Side-chain swaps in an antibody Fv modelled against a cupin

The starting design is an antibody Fv that sits mainly on loops of its target, a cupin from Pseudomonadota. Every structure and binding effect described here is predicted by computation, not measured.

Target sequence: MRKSIRSRTFLTGAAALTLLVTTSSPVLADDGAAVEVLRTEELPGIPGKEAVMLTVTYPPGGSSMPHRHDAHVFVYVLEGSVVMQVDGEEPVTLRRGQTFHEKPSDVHRRSANASGTEPAKFLVFIVKDKGAPVSRPAE

Starting design: VH: QVQLQESGPGLVKPSQTLSLTCSFSGFSLDYINVAVGWIRQPSGKGLEWLAYIFWDDEKRYNPSLKSRLTISKDTSKNQVSLKITSVTAADTAVYFCAKGNRARIHYWGQGTLVTVSS VL: DIQMTQSTSSLSASVGDRVTITCRASQRINKNVAWYQQKPGKAVKLLIPYTSWLRSGVPSRFSGSGSGTDYTLTISSLQQEDFATYFCQQSHGGTLTFGQGTKLEIK

Co-folded model of the target and the binder:
Amino acid sequence: MRKSIRSRTFLTGAAALTLLVTTSSPVLADDGAAVEVLRTEELPGIPGKEAVMLTVTYPPGGSSMPHRHDAHVFVYVLEGSVVMQVDGEEPVTLRRGQTFHEKPSDVHRRSANASGTEPAKFLVFIVKDKGAPVSRPAE
Amino acid sequence: QVQLQESGPGLVKPSQTLSLTCSFSGFSLDYINVAVGWIRQPSGKGLEWLAYIFWDDEKRYNPSLKSRLTISKDTSKNQVSLKITSVTAADTAVYFCAKGNRARIHYWGQGTLVTVSS
Amino acid sequence: DIQMTQSTSSLSASVGDRVTITCRASQRINKNVAWYQQKPGKAVKLLIPYTSWLRSGVPSRFSGSGSGTDYTLTISSLQQEDFATYFCQQSHGGTLTFGQGTKLEIK
Repeated sequence: MRKSIRSRTFLTGAAALTLLVTTSSPVLADDGAAVEVLRTEELPGIPGKEAVMLTVTYPPGGSSMPHRHDAHVFVYVLEGSVVMQVDGEEPVTLRRGQTFHEKPSDVHRRSANASGTEPAKFLVFIVKDKGAPVSRPAE
Repeated sequence: QVQLQESGPGLVKPSQTLSLTCSFSGFSLDYINVAVGWIRQPSGKGLEWLAYIFWDDEKRYNPSLKSRLTISKDTSKNQVSLKITSVTAADTAVYFCAKGNRARIHYWGQGTLVTVSS
Repeated sequence: DIQMTQSTSSLSASVGDRVTITCRASQRINKNVAWYQQKPGKAVKLLIPYTSWLRSGVPSRFSGSGSGTDYTLTISSLQQEDFATYFCQQSHGGTLTFGQGTKLEIK
């Protein structure tokens, strides 16, 4: 009866992009993170913008270098705990179910697994300019 | 490009304090989540982690050697130092400086041999 | 203190062979295993930071696996440059300990 509640095969336009990240297994991560793009959508009502949903998994002790997205970024923690800090603000530790927001002008100073023994995973939702990278090095 | 260079005395007499310095470039200990530390390897033997010092000045030591070890940093000089007190012949080894995080080591120096002998 | 045991200290193999190196932890370590390659006169290289995660730039013939207390490093088709000593390392207890090493020698 209620079968349409579940995920759909609606990754049509992003199928090629999804294939580029179908090596989404974390077997090729370098120290820091595994990133899996889940969905990319153009936003017809918002010209020049697209939305990306992805997950980031940090192995124990893993982190990202300081970076910026030039976008609105929303974080939702799926597993473990992460430390998030934008420049000029205090770091916060986020656990499963907690969220974080970055503004386009923010520099993400600290993004790290809070644990040296357990992996951490979080969902990222990004509204950015079409064709812009998901992130770039700070400064 | 990350580079680490160990500097040490080469020869140390038993009961003295062994002092090692690591000079590094291509990164700073101000970088968040960065650690610098020391590993040693006696001739023909395995690797033994000694200590880490982190960007936030947290220090971690090998528990079996903790009472003899002191790690310190000088971030402005890009240096990390290790002291080992009361050395014996068992402390004869190649000593490596290394950069890593809480869980693993990403970059190793070439190592410097320290011999403890009268 | 968590001990890591590599039961094989030396292993002889030929170019093209599939090689498996094993490592056992004295307690469960939740996949907190790294693998390193050491050659004389060269800097030690991190191959696998976390059980099966290949570091960027490491050839795909290297793979890792394991869970609980038992972990492996596999080289699917051995190359001339792969003759080296391999160490496993745990980080689960907040300290780092290494296995004794497995020297991979040309047959």

Numbering is sequential along each chain, and binder residues carry the prefix VH or VL. In CDR-H3, VH Asn101, Arg104 and His106 converge on target Asp31, while CDR-H1 rests against target Ser63, Met65, Arg109 and Arg110. VL Trp53 covers a patch around target Thr57 and Pro59, VL Arg55 pairs with target Asp30, and CDR-L1 hydrogen-bonds to target Thr117 and Glu118. Each variant is built on and compared with the reference, the best design so far.

The variant combining VH R102F and R104A is level with the starting design by the score, so neither swap is kept. VH Phe102 lies against target Gly116, which the arginine only grazes, while VH Ala104 gives up a salt bridge to target Asp31 and a hydrogen bond to the Pro60 backbone. The binder shifts, and new CDR-H1 contacts with target Ser63, Pro66 and Val83 may offset those losses.

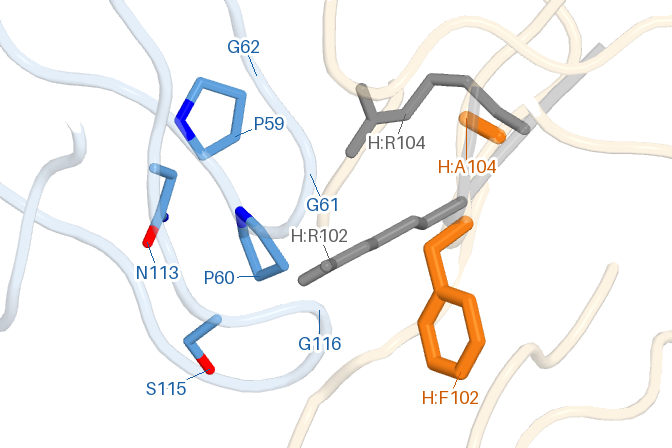
VH R102F and R104A near target Pro60, Gly61 and Gly116, with old side chains in gray, new ones in orange and target residues in blue. Throughout, dashed lines are the polar contacts of just the one model drawn; the text goes by what most predictions agree on, which may be fewer bonds.

VL W53Q is inferior by the score and is dropped. In the reference, this CDR-L2 tryptophan spreads across target Pro26, Ala33, Ala34, Thr57, Tyr58 and Pro59. The glutamine variant cannot be placed reliably, so its contacts are unknown, but a smaller, polar side chain is probably a poor cover for this largely nonpolar surface.

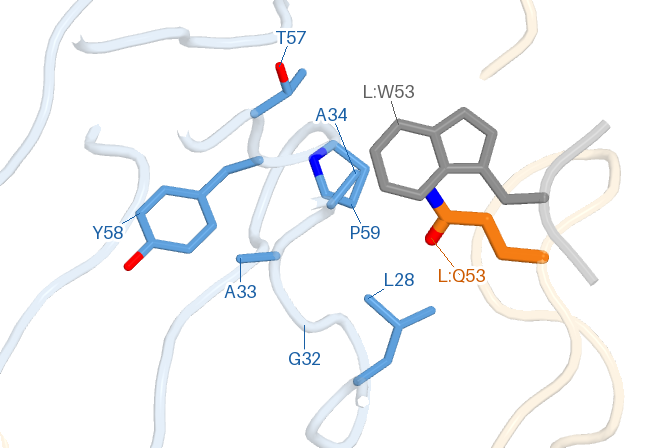
VL W53Q with target Ala33, Ala34, Thr57, Tyr58 and Pro59.

With VH R102T, the variant is superior by the score and becomes the reference. Like the arginine, the threonine only brushes target Gly61 and Gly116. The binder resettles, however: VH Tyr31 reaches target Pro66, and VH Ile32 meets target Val83 and bonds through its backbone to target Ser63, while VH Trp55 eases off target Arg110. Removing the long, charged side chain may let CDR-H1 sit closer.

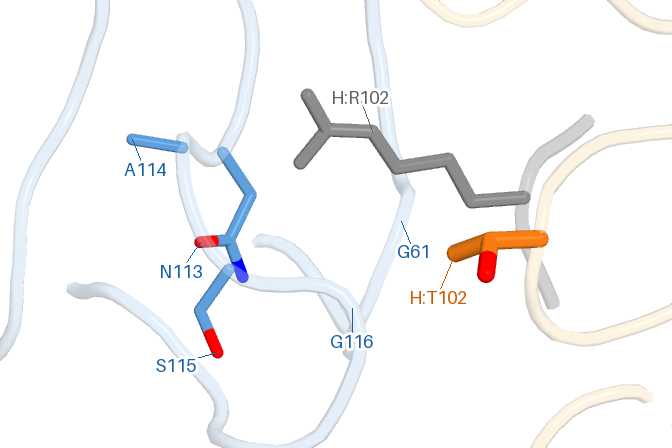
VH R102T beside target Gly61 and the stretch from Asn113 to Gly116.

Together, VH R104M and H106R are far inferior by the score and are discarded. VH Met104 loses the arginine's contacts with target Asp31, Pro59 and Pro60. VH Arg106 still lies against target Asp30 and Asp31 but lacks the histidine's hydrogen bond, and it forms no salt bridge despite its charge. The loss of polar bonds at this acidic loop may matter, though neither swap is isolated.

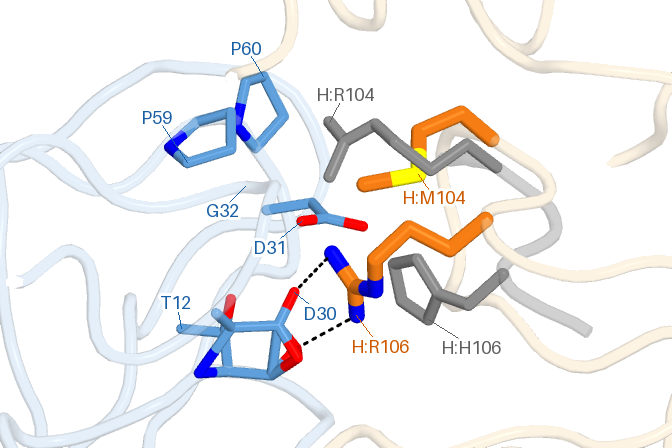
VH R104M and H106R with target Asp30, Asp31, Pro59 and Pro60.

The pairing of VH W55Y with VL G93T is superior by the score, and both swaps are carried forward. Tryptophan and tyrosine at VH 55, in CDR-H2, each just skim target Arg110, and neither residue at VL 93, in CDR-L3, holds a lasting contact. Elsewhere, VL Asn32 closes onto target Thr117 and VH Ile32 loses its bond to target Ser63. These contacts do not explain the gain.

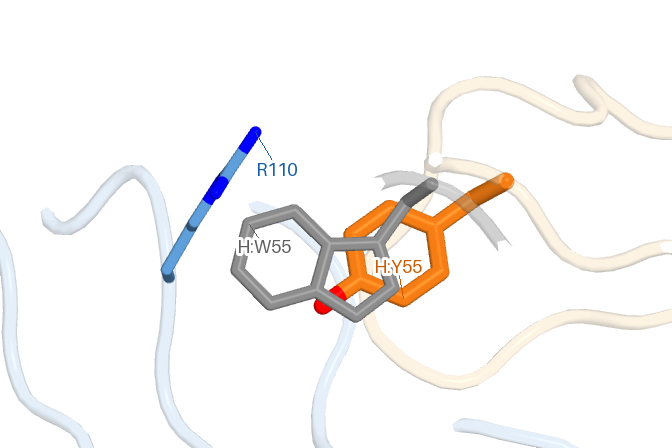
VH W55Y next to target Arg110.

VL R55H leaves the score about where it was, and the reference stands. In this reference the CDR-L2 arginine is only marginally in touch with target Asp30, and the histidine is similarly loose against Asp30 and Asp31, so little seems to be at stake. Added hydrogen bonds from CDR-H1 to target Gly62 and Ser63 bring no clear benefit.

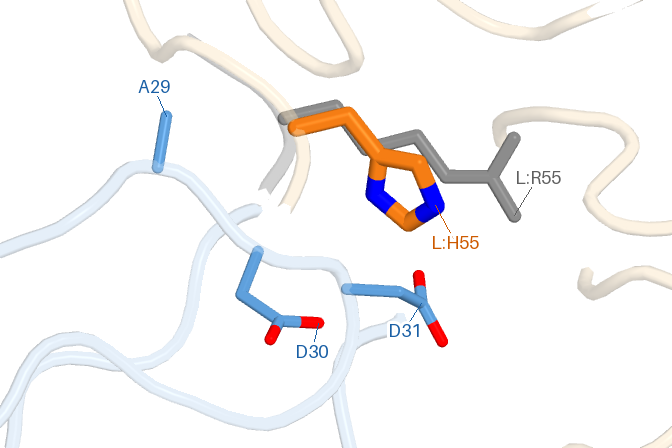
VL R55H alongside target Ala29, Asp30 and Asp31.

A variant carrying VH N33D and Y107F is far inferior by the score and is set aside. VH Asn33 hydrogen-bonds to the backbone of target Gly61 and Asn113, whereas the aspartate forms a salt bridge with target Arg110. The binder moves, VH Ile32 leaves target Val83 and Ala112, and VH Phe107 retains little of the tyrosine's contact with target Asp30. The new charge pair apparently cannot repay these losses.

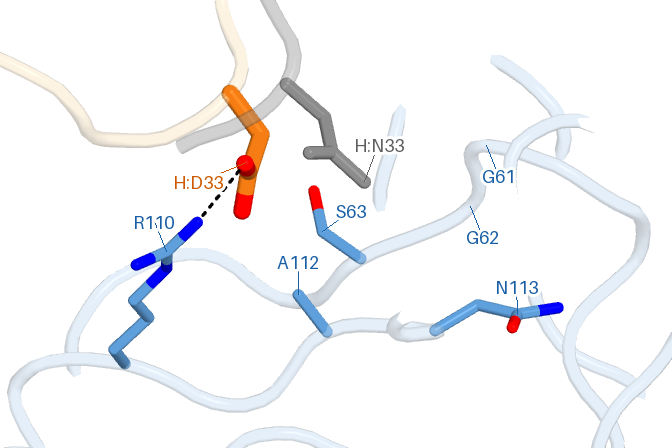
VH N33D among target Gly61, Arg110, Ala112 and Asn113.

Combining VL W53N with H92L gives a design far inferior by the score, which is not kept. VL Asn53 trades the tryptophan's broad contact with target Ala33, Ala34, Thr57 and Pro59 for a hydrogen bond to the Gly32 backbone. VL Leu92 sits more firmly on target Thr117 than the histidine does. Given the VL W53Q result, the missing ring is the likelier cause.

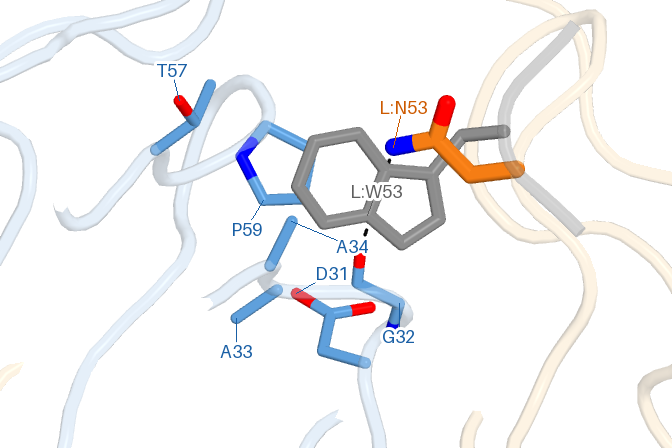
VL W53N with target Gly32, Ala33, Ala34, Thr57 and Pro59.

VH I32Y with H106Y is far inferior by the score, leaving the reference unchanged. VH Tyr32 touches the same target residues as the isoleucine: Val83, Arg110 and Ala112. VH Tyr106 stays against target Asp30 and Asp31 without the histidine's hydrogen bonds. The binder is displaced, breaking the bonds from VH Asn33 to target Asn113 and from VH Arg104 to target Pro60. Either tyrosine may be too bulky for its site.

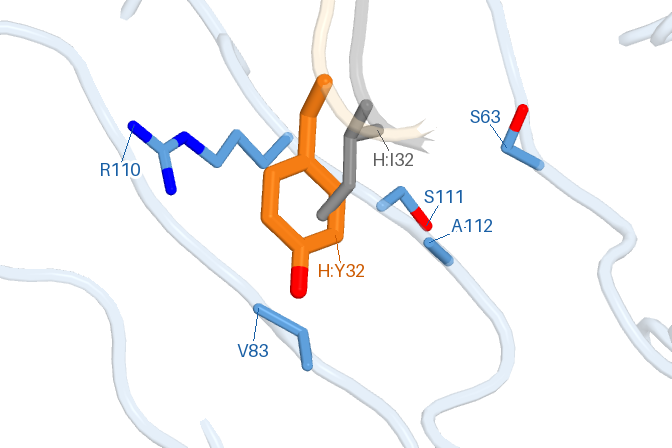
VH I32Y against target Val83, Arg110 and Ala112.

The single swap VL N32Y is far inferior by the score and is rejected. This CDR-L1 asparagine nestles against target Thr117 and hydrogen-bonds to its backbone. With tyrosine, no dependable arrangement of the complex emerges. A large ring probably cannot reproduce the short amide's close approach to the main chain.

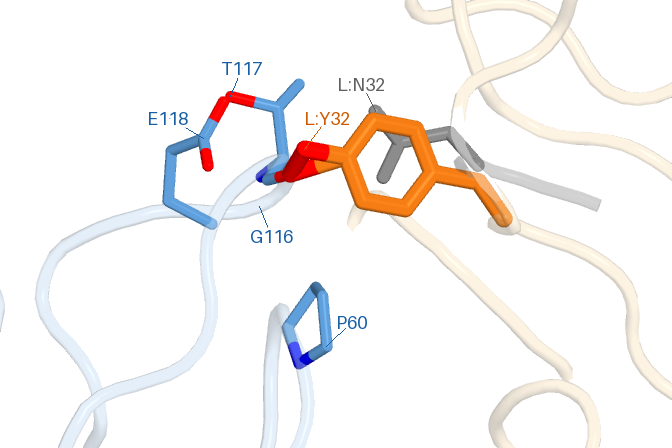
VL N32Y near target Pro60, Gly116, Thr117 and Glu118.

When VH N101Q accompanies Y107V, the variant is far inferior by the score, and both swaps are dropped. VH Asn101 bonds to target Asp31 and the Gly61 backbone, but the longer glutamine bonds to target Ser63 instead, and the binder repositions. VH Val107 loses the tyrosine's hold on target Asp30. The redirected amide, the missing ring or both could be responsible.

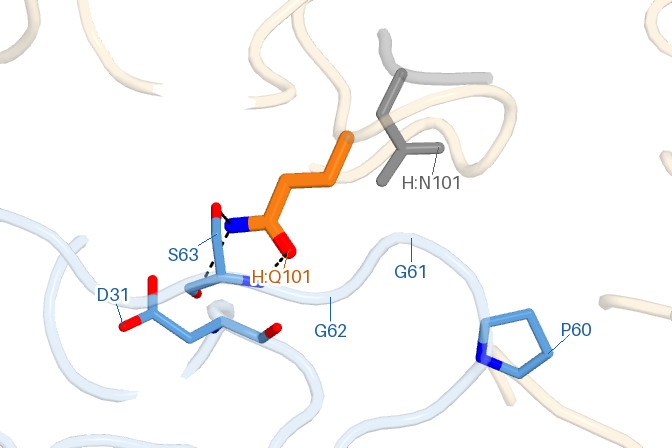
VH N101Q with target Asp31, Gly61, Gly62 and Ser63.

The adjacent swaps VH N101D and T102Q are superior by the score and give the new reference. VH Asp101 remains against target Gly61 without the asparagine's hydrogen bonds to it and to target Asp31, while VH Gln102 meets target Gly116 as the threonine does. CDR-H1 gains bonds to target Gly62 and Ser63, VL Pro49 reaches target Leu28, and VL Trp53 leaves target Ala33 and Ala34. The added negative charge may encourage the target's acidic loop to rearrange, but neither swap can be credited alone.

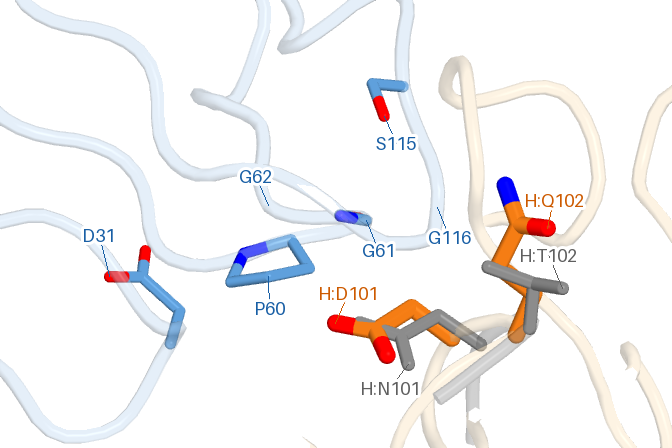
VH N101D and T102Q beside target Asp31, Gly61 and Gly116.

VL W53I is far inferior by the score, so the tryptophan stays. Its ring now spans target Ser25, Pro26, Leu28, Thr57, Pro59 and Pro119, whereas isoleucine makes only a glancing contact with target Gly32. Neighbouring VL residues also let go of target Ser25 and Leu28. Hydrophobicity alone appears insufficient here without a wide, flat ring.

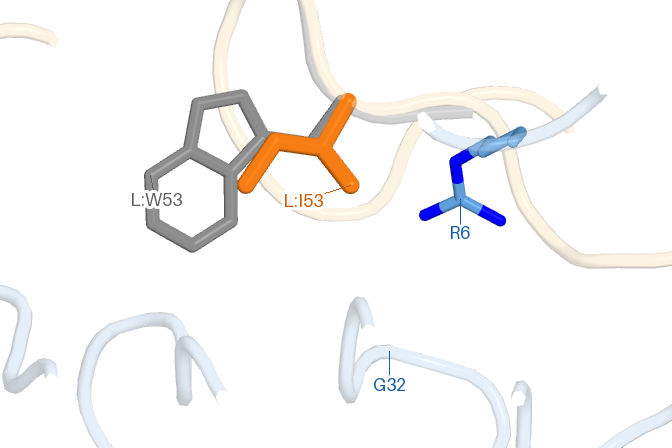
VL W53I with target Arg6 and Gly32, the old binder superimposed on the new pose.

VH R104S is on a par with the reference by the score and is not adopted. The serine gives up the arginine's contact with target Pro59 and its bond to the Pro60 backbone, while VH Ala103 settles onto that same Pro60. This may compensate, and the arginine already has no salt bridge to target Asp31 in this reference.

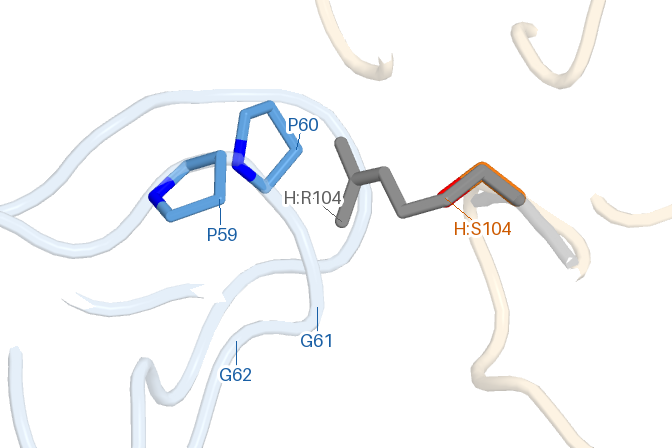
VH R104S near target Pro59, Pro60, Gly61 and Gly62.

The best design overall carries VH W55Y, N101D and R102Q together with VL G93T. It is far superior to the starting design by the score, and its interface is predicted with confidence.

Final design: VH: QVQLQESGPGLVKPSQTLSLTCSFSGFSLDYINVAVGWIRQPSGKGLEWLAYIFYDDEKRYNPSLKSRLTISKDTSKNQVSLKITSVTAADTAVYFCAKGDQARIHYWGQGTLVTVSS VL: DIQMTQSTSSLSASVGDRVTITCRASQRINKNVAWYQQKPGKAVKLLIPYTSWLRSGVPSRFSGSGSGTDYTLTISSLQQEDFATYFCQQSHTGTLTFGQGTKLEIK

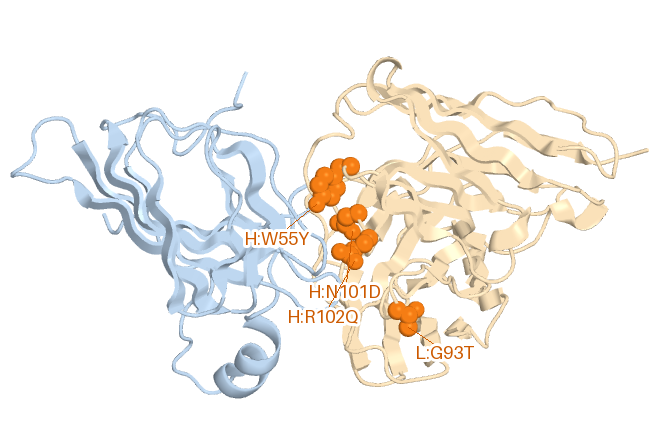
The whole final complex, with the target in pale blue, the binder in pale orange and side chains that differ from the start as orange spheres.

Against this target, the predictions favor a broad aromatic contact supported by short polar side chains that reach exposed backbone. The clearest preferences are tryptophan at VL 53, over the patch around target Pro59, and asparagine at VL 32, against target Thr117. Paired swaps suggest, less firmly, keeping VH Ile32 on target Val83 and Ala112, VH Asn33 on the target backbone at Gly61 and Asn113, and VH His106 and Tyr107. In CDR-H3, an uncharged polar residue is favored over arginine at VH 102, with glutamine beside VH Asp101 the best combination tried. VH 104 can tolerate a small side chain, and VL 55 accepts histidine.

The predictions argue against smaller side chains at VL 53, whether polar or aliphatic, and against tyrosine at VL 32. They also caution against relying on charge matching alone, since the variants that place aspartate near target Arg110 or a new arginine near target Asp30 and Asp31 both fare poorly, although each carries a second swap.